Student: The target is a SLAP domain-containing protein from Bacillaceae, possibly a single domain of it.

Target sequence: MEKIKIKPAKAHEQQIENEEVLKEIEDVQLYFDQNNLPLKDHSINYVVLRGLYEPIDKTMMLVGVFVNNSHSTITALQGSMQISLRENSEVTFPKMDFKFPPEFLGELHHNEGFIVHVKVPTQGLESEKRVYQTTELLGKIEDIQIIKVDNN

Starting minibinder: MKNEKRYFYFYPFFSLNNTPKAKIMRKFLKILFSIFEFFVKKLESEEEKEKLYKIYLKLSDIIFKKFK

Here is the predicted structure of the unmutated complex.
């Protein structure tokens, strides 16, 4: 029912003047508009869109979106994340901490989301460069802490 | 059994598409981020790391403007 607005984090605001950045935001916006994502209410959600595996350094570049479904405007977000492949339990990713301070995030309103890229180490993947799709990836976040704007 | 807790910074956006322009821009951003990673690991204080990250963000904005 509610529409998610995809926008840049404050740290990325000036990047939207670049045509390739704008197209990625538009493409992610379309994805959210066309799919009924099972976002949990009263929480922060993380959606993994794509993984680009690089065998040279055994890392995966992840494209994902953090979505504020908390009914509050937030200016900071931190927590832990765990990535996995849905169909391959032998592949492992380390549990990782993330932190978005106010100067990075700015203000993220209810039903707004921002795109981030992150490079993560992998173990157990083959030697071939590969793109992993949304249906192949699962991202879990936990231990979430937020800072809300005053006058809640 | 227990994972080591790790702390990392998220870094700037890479395009989902592979136009020739996006590929070239991505190469410059990757090089810049690699330089950032090399130096940030040598810093001891969070304050110094945040200062370096702000410089990285400014330089990345220049790259994005160049390929506007």

Everything said here about structures and binding comes from computational prediction, not from measurement.

What does F8M/F64K do to the binder?

Tutor: This variant is expected to reduce affinity. The binder's loop residue F8 lies against target M81, M96, D97 and V118, while F64, in its second helix, rests on target Q15, N18 and V21. With both rings gone, there is no reliable placement for the binder. Lost nonpolar surface is a plausible cause, though either change could be responsible. The starting sequence remains our working design.

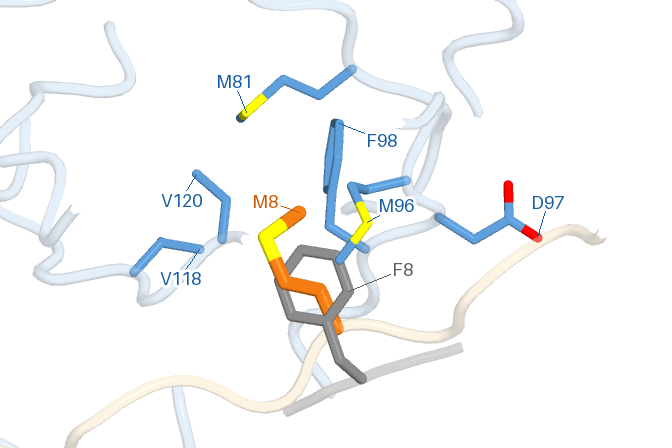
F8M beside target M81, M96, D97 and V118, with the old side chain gray, the new one orange and target residues blue. Each close-up shows one of several predicted models, with close polar atoms joined by dashes; the description keeps to bonds found in a majority of the models.

Student: What about R6Y, in the same loop?

Tutor: Predicted affinity is essentially unchanged, so R6 stays. Tyrosine loses arginine's contact with target P121 but keeps the hydrogen bond to target D97. That bond joins backbone to backbone, which may explain why it survives such a different side chain.

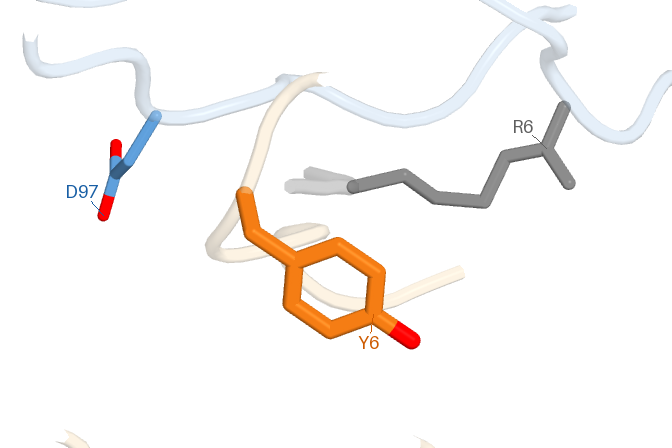
R6Y near target D97, with the old binder laid onto the new pose.

Student: And F8H/E37M?

Tutor: Together they are expected to reduce affinity, and the binder's position becomes uncertain. Histidine puts a more polar ring into the largely hydrophobic site of binder F8. Methionine removes the charge from E37, in the binder's first helix, which forms a salt bridge with target K119. Either could be costly.

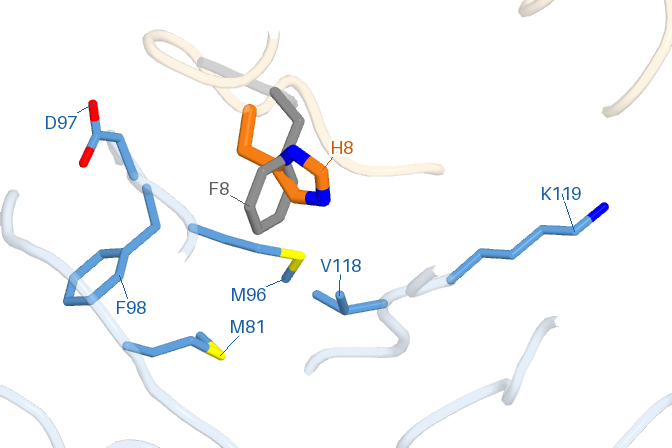
F8H with target M81, M96, F98 and V118.

Student: How does F8W/F13D fare?

Tutor: I expect reduced affinity, again without a dependable pose. Tryptophan is bulkier than the binder's F8, and aspartate puts a negative charge where loop residue F13 touches target H117. Crowding or a lost aromatic contact could explain it, but we cannot separate them.

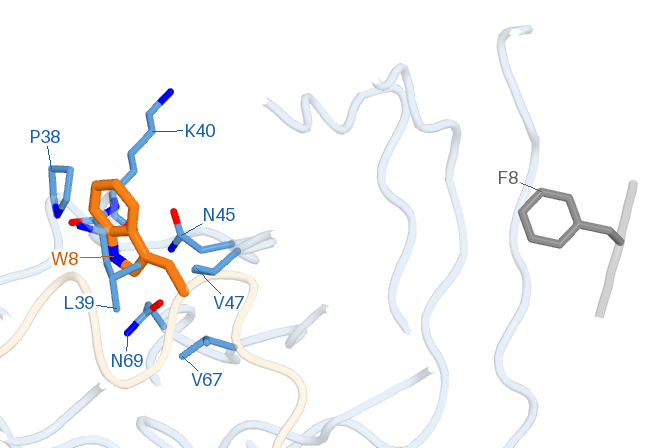
F8W with target P38, L39, K40 and V47, with the variant laid onto the earlier design's pose.

Student: Suppose the loop takes Y11F/S15A.

Tutor: Affinity is expected to stay about level, and neither change is kept. Binder F11 still meets target M61 and adds H117, which binder F13 lets go. Binder S15 only grazes target E24, and alanine similarly grazes L52. Neither hydroxyl seems important in this pose.

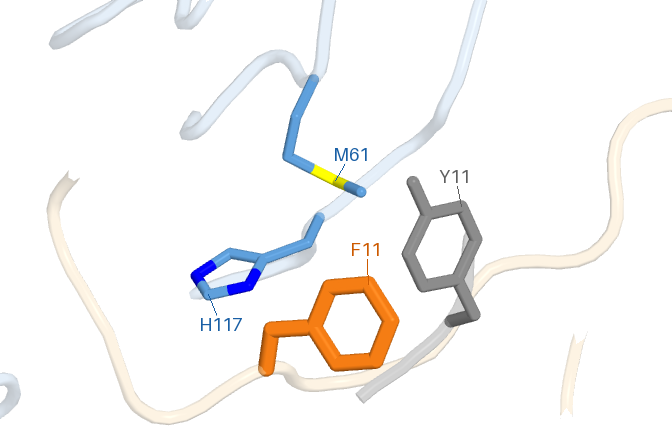
Y11F beside target M61 and H117, with the old binder laid onto the new pose.

Student: What happens with E37R alone?

Tutor: It is expected to reduce affinity. The binder's glutamate pairs with target K119, whereas arginine would bring one positive charge toward another, and no trustworthy pose emerges. Because this change comes alone, it suggests that the acid helps hold the first helix in place.

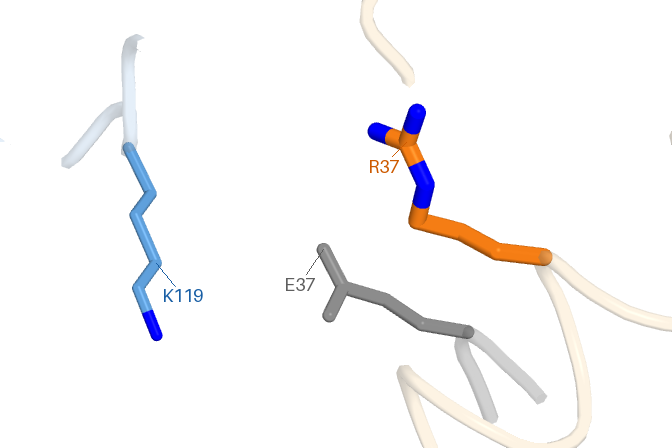
E37R near target K119.

Student: And K54N, in the second helix?

Tutor: No appreciable shift in affinity is predicted. Binder K54 hardly reaches target E103, and asparagine finds no lasting partner, so there seems little to lose here. The working design stands.

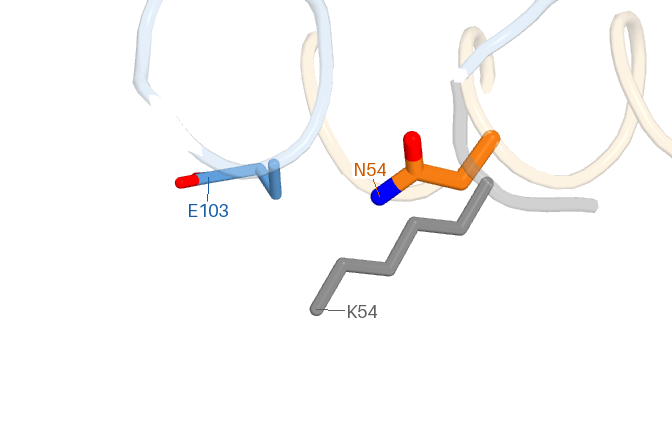
K54N near target E103.

Student: What do you make of R6V/Y53F?

Tutor: This pair is expected to enhance affinity and becomes the working design. Binder V6 keeps the backbone bond to target D97 and now nestles against M96, F98 and V118. Valine's compact, branched side chain plausibly suits these nonpolar neighbors, which tyrosine does not engage. In the second helix, F53 touches target F104 just as Y53 does. Elsewhere, binder F8 reaches target F66, and binder F14 gains a backbone hydrogen bond to target R50. The contacts point toward valine, but the gain belongs to the pair.

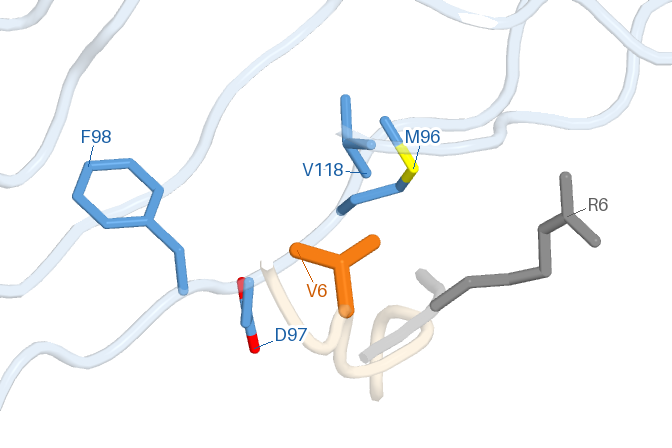
R6V with target M96, D97, F98 and V118, with the old binder laid onto the new pose.

Student: How about Y9F/K30Y on top of that?

Tutor: The expectation is enhanced affinity, so both are carried forward. Binder F9 retains the backbone bond to target H117 and the contacts with M61, H117 and V118, and adds K119. In the first helix, K30 has no stable partner, but Y30 hydrogen-bonds to target D57 and leans against M61 and K119. Tyrosine offers a broad ring with a polar tip, which likely suits this mixed surface, although its share of the gain is unknown.

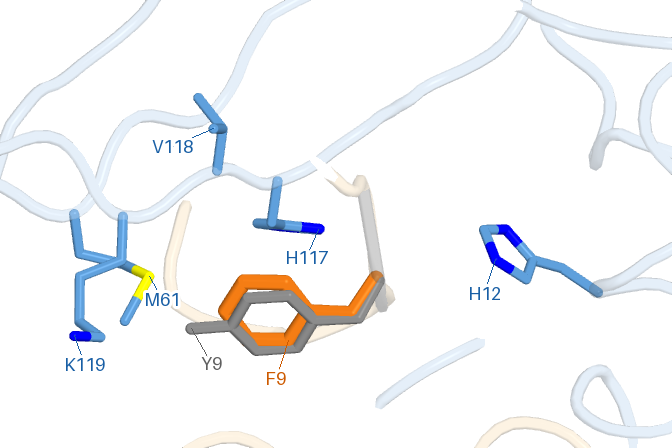
Y9F with target M61, H117, V118 and K119.

Student: What does A22S do in the first helix?

Tutor: It is expected to reduce affinity sharply. Binder A22 sits against target E20, and with serine the complex has no convincing arrangement. Serine is more polar and less favorable in a helix, so it might disturb this snug spot, but the contacts do not explain so large a loss.

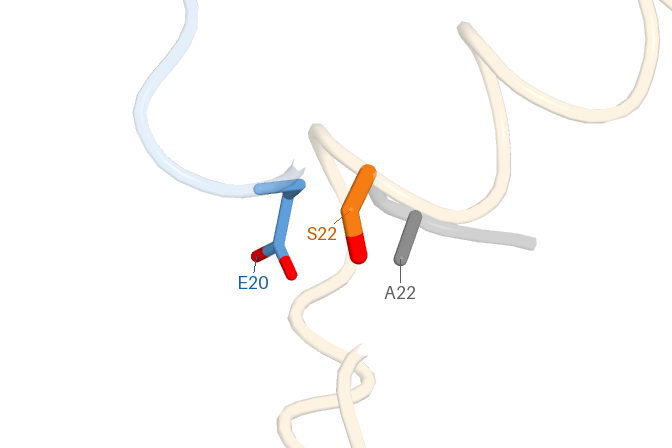
A22S beside target E20.

Student: And F9Q/F64Y?

Tutor: Reduced affinity is the prediction. Binder Q9 holds on to target H117 but gives up M61, V118 and K119. Binder Y30 also loses target M61, and binder F33 loses target K119. Since Y64 preserves the contacts of F64, I suspect the glutamine loosens this cluster, though it is not examined alone.

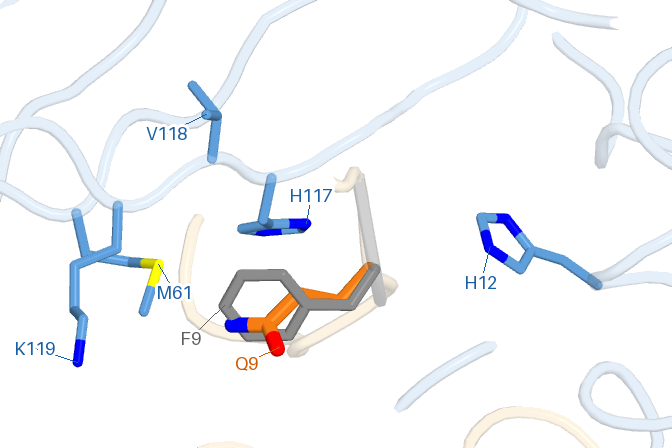
F9Q with target M61, H117, V118 and K119.

Student: What about F14L/F67Y?

Tutor: Expect a large reduction in affinity. In the working design, loop residue F14 is surrounded by target E24, D27, V28, Y31, L49, R50 and V63, with backbone hydrogen bonds to E24 and R50. Leucine merely brushes E24, and neighboring binder F13 loses target L52 and M61. At the end of the second helix, Y67 keeps its backbone bond to target N18. The likely problem is position 14, where hydrophobicity alone may not replace a large, flat ring.

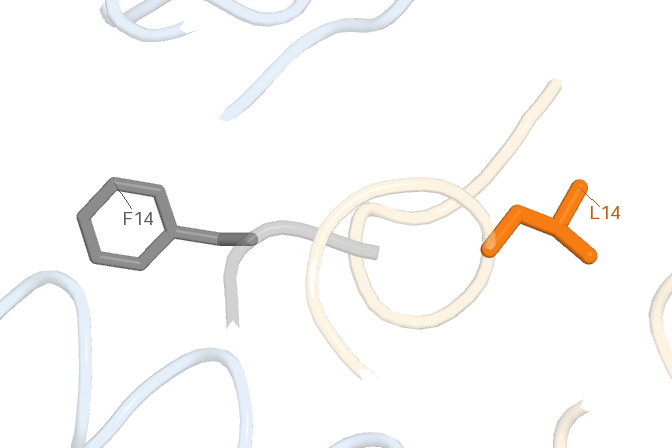
F14L, with the old binder laid onto the new pose and no target residue close enough to be drawn.

Student: How does F8W/A22R compare with the working design?

Tutor: It is expected to reduce affinity. Binder W8 touches the same target residues as F8: F66, M81, F98, F100, V116 and V118. Binder R22 even adds salt bridges to target E20 and E24, although binder N17 loses its hydrogen bond to E20. The contacts leave the result largely unexplained. Either larger side chain may cause strain, and new salt bridges do not guarantee a gain.

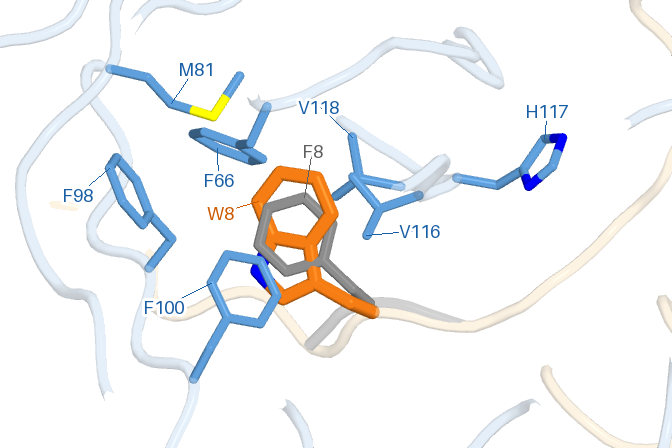
F8W among target F66, M81, F98, F100, V116 and V118.

Student: And F8H/Y11R?

Tutor: Affinity is expected to be greatly reduced. Binder H8 leaves most of that hydrophobic pocket, keeping target V116 and turning toward H12, F104 and the backbone of H117. Binder R11 abandons target M61 for H12, V21 and E24, while binder F10 loses target V21, E24 and I115. The loop appears to rearrange, and its new hydrogen bonds probably cannot repay the lost aromatic burial.

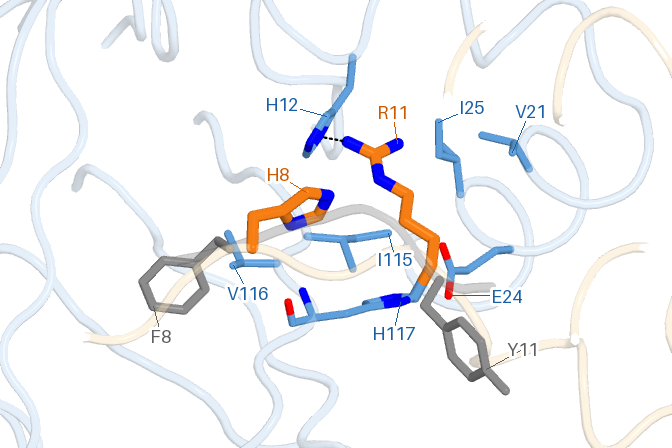
F8H/Y11R with target H12, V21, E24, I115, V116 and H117.

Student: What is the outlook for K5F/F33V?

Tutor: This variant is expected to enhance affinity, and it takes over as the working design. Binder K5 scarcely touches target D97, whereas F5 spreads across D97, F98 and K99, plausibly extending the loop's grip. In the first helix, V33 makes lighter contact with target K119 than F33. Binder Y30 gains a hydrogen bond to target T59, and binder S60 gains one to target Q15. Binder F9, however, loses its packing with target M61, H117 and V118, so those contacts seem dispensable here. Neither change can claim the gain alone.

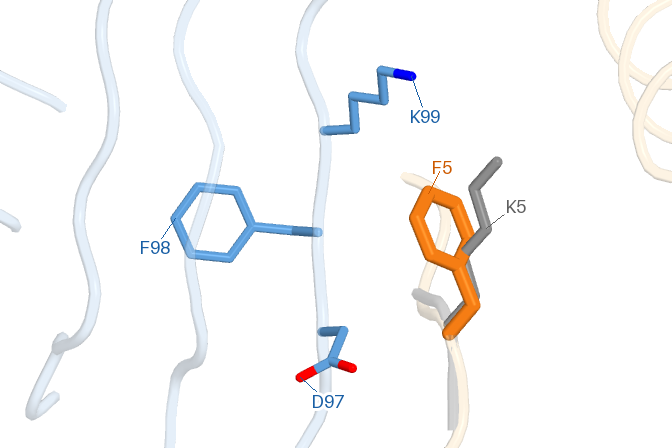
K5F beside target D97, F98 and K99.

Student: What about N3P/E37F?

Tutor: A steep reduction in affinity is expected. Binder N3 touches target K95, M96 and D97 and hydrogen-bonds to D97. Proline, which has no hydrogen-bond donor, keeps only a contact with D97. Binder F37 can lie against target K119 but cannot form the salt bridge. Both losses may matter, and the second fits the result for E37R.

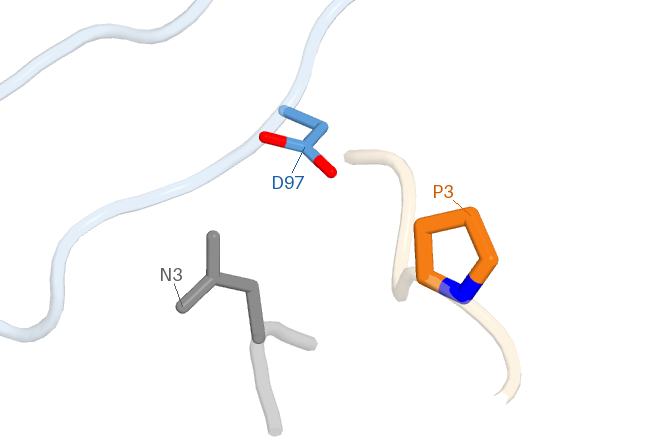
N3P near target D97, with the old binder laid onto the new pose.

Student: And F8T/F9M?

Tutor: These are expected to reduce affinity substantially. Of the pocket around binder F8, threonine reaches only target V116. Binder M9 loses the backbone bond to target H117 and just skims H12 and H117. An underfilled pocket and a broken backbone pairing probably both contribute.

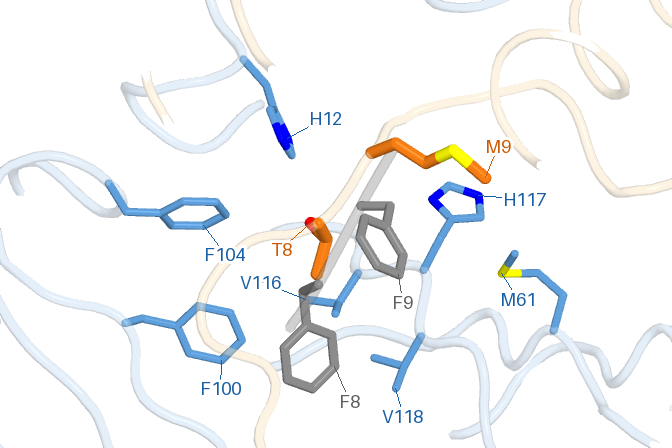
F8T/F9M with target H12, F100, V116, H117 and V118.

Student: What does L16G do in the loop?

Tutor: It is expected to enhance affinity, so it joins the working design. Neither leucine nor glycine has a persistent target contact here, but nearby binder F14 regains its packing against target E24. The effect seems indirect: glycine allows backbone angles that leucine disfavors, which may help the loop settle.

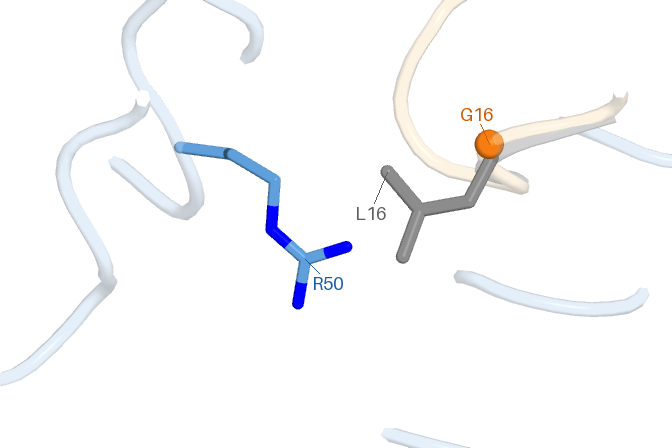
L16G near target R50.

Student: How about Y11H/S15G?

Tutor: The pair is expected to reduce affinity markedly. Binder H11 keeps tyrosine's contacts with target M61 and H117. Binder S15, though, now hydrogen-bonds to target D27 and the backbone of K23, and glycine loses both, keeping only a backbone bond to E24. Binder F10 also loses target E24, and binder L57 loses target A11. Alanine is tolerated at position 15 in the starting pose, where serine is hardly engaged, so the hydroxyl may matter only in this later arrangement. Extra flexibility or the histidine could also contribute.

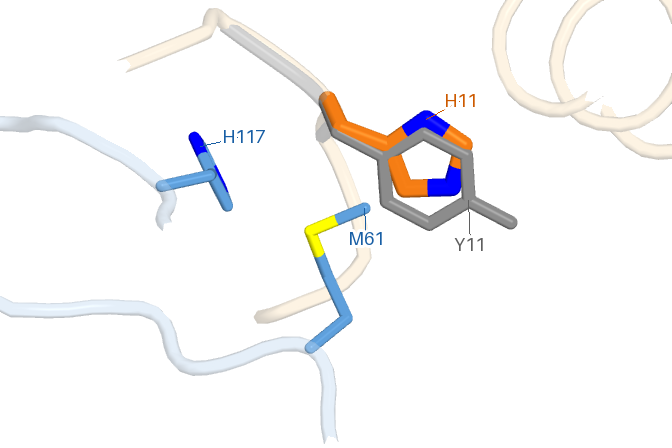
Y11H beside target M61 and H117.

Student: Which design comes out best overall?

Tutor: The one carrying K5F/R6V/Y9F/L16G/K30Y/F33V/Y53F. It is expected to have greatly enhanced affinity over the start, and its interface is predicted with confidence.

Its sequence is: MKNEFVYFFFYPFFSGNNTPKAKIMRKFLYILVSIFEFFVKKLESEEEKEKLFKIYLKLSDIIFKKFK

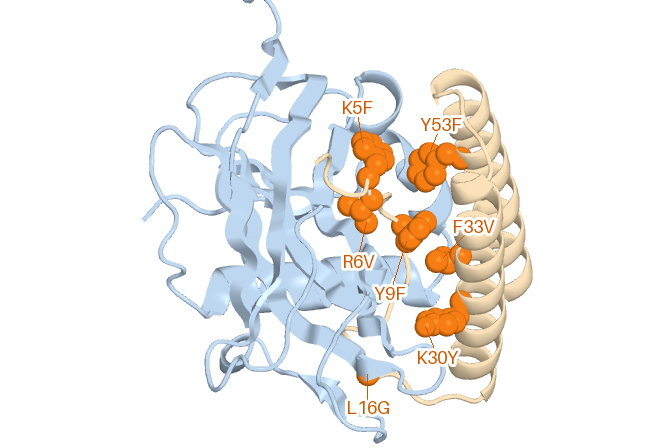
The whole final complex, with the target pale blue, the binder pale orange and side chains that differ from the start as orange spheres.

Student: So what does this target want from a binder?

Tutor: The predictions favor an extended, aromatic-rich loop that pairs its backbone with target D97 and H117. Binder F8 fills the pocket around target F66, M81, F98 and F100, and binder F14 sits among target V28, Y31, L49 and V63. Phenylalanine is favored at both, though its replacements always come with a second change. Between them, binder F10, Y11 and F13 surround target H117. The favored loop also has an aromatic residue at 5, valine at 6, a hydrogen-bonding serine at 15 and glycine at 16.

In the binder's helices, the predictions favor alanine at 22 against target E20, tyrosine at 30 toward target D57 and T59, and an acid at 37 for target K119. Binder F53 and F64 cover target F104 and the region around N18.

They argue against serine at 22 and a positive charge at 37 and, less directly, against shrinking, enlarging or adding polarity to the ring at 8, or trimming the ring at 14. Above all, they disfavor giving up well-buried aromatic side chains in exchange for new polar contacts.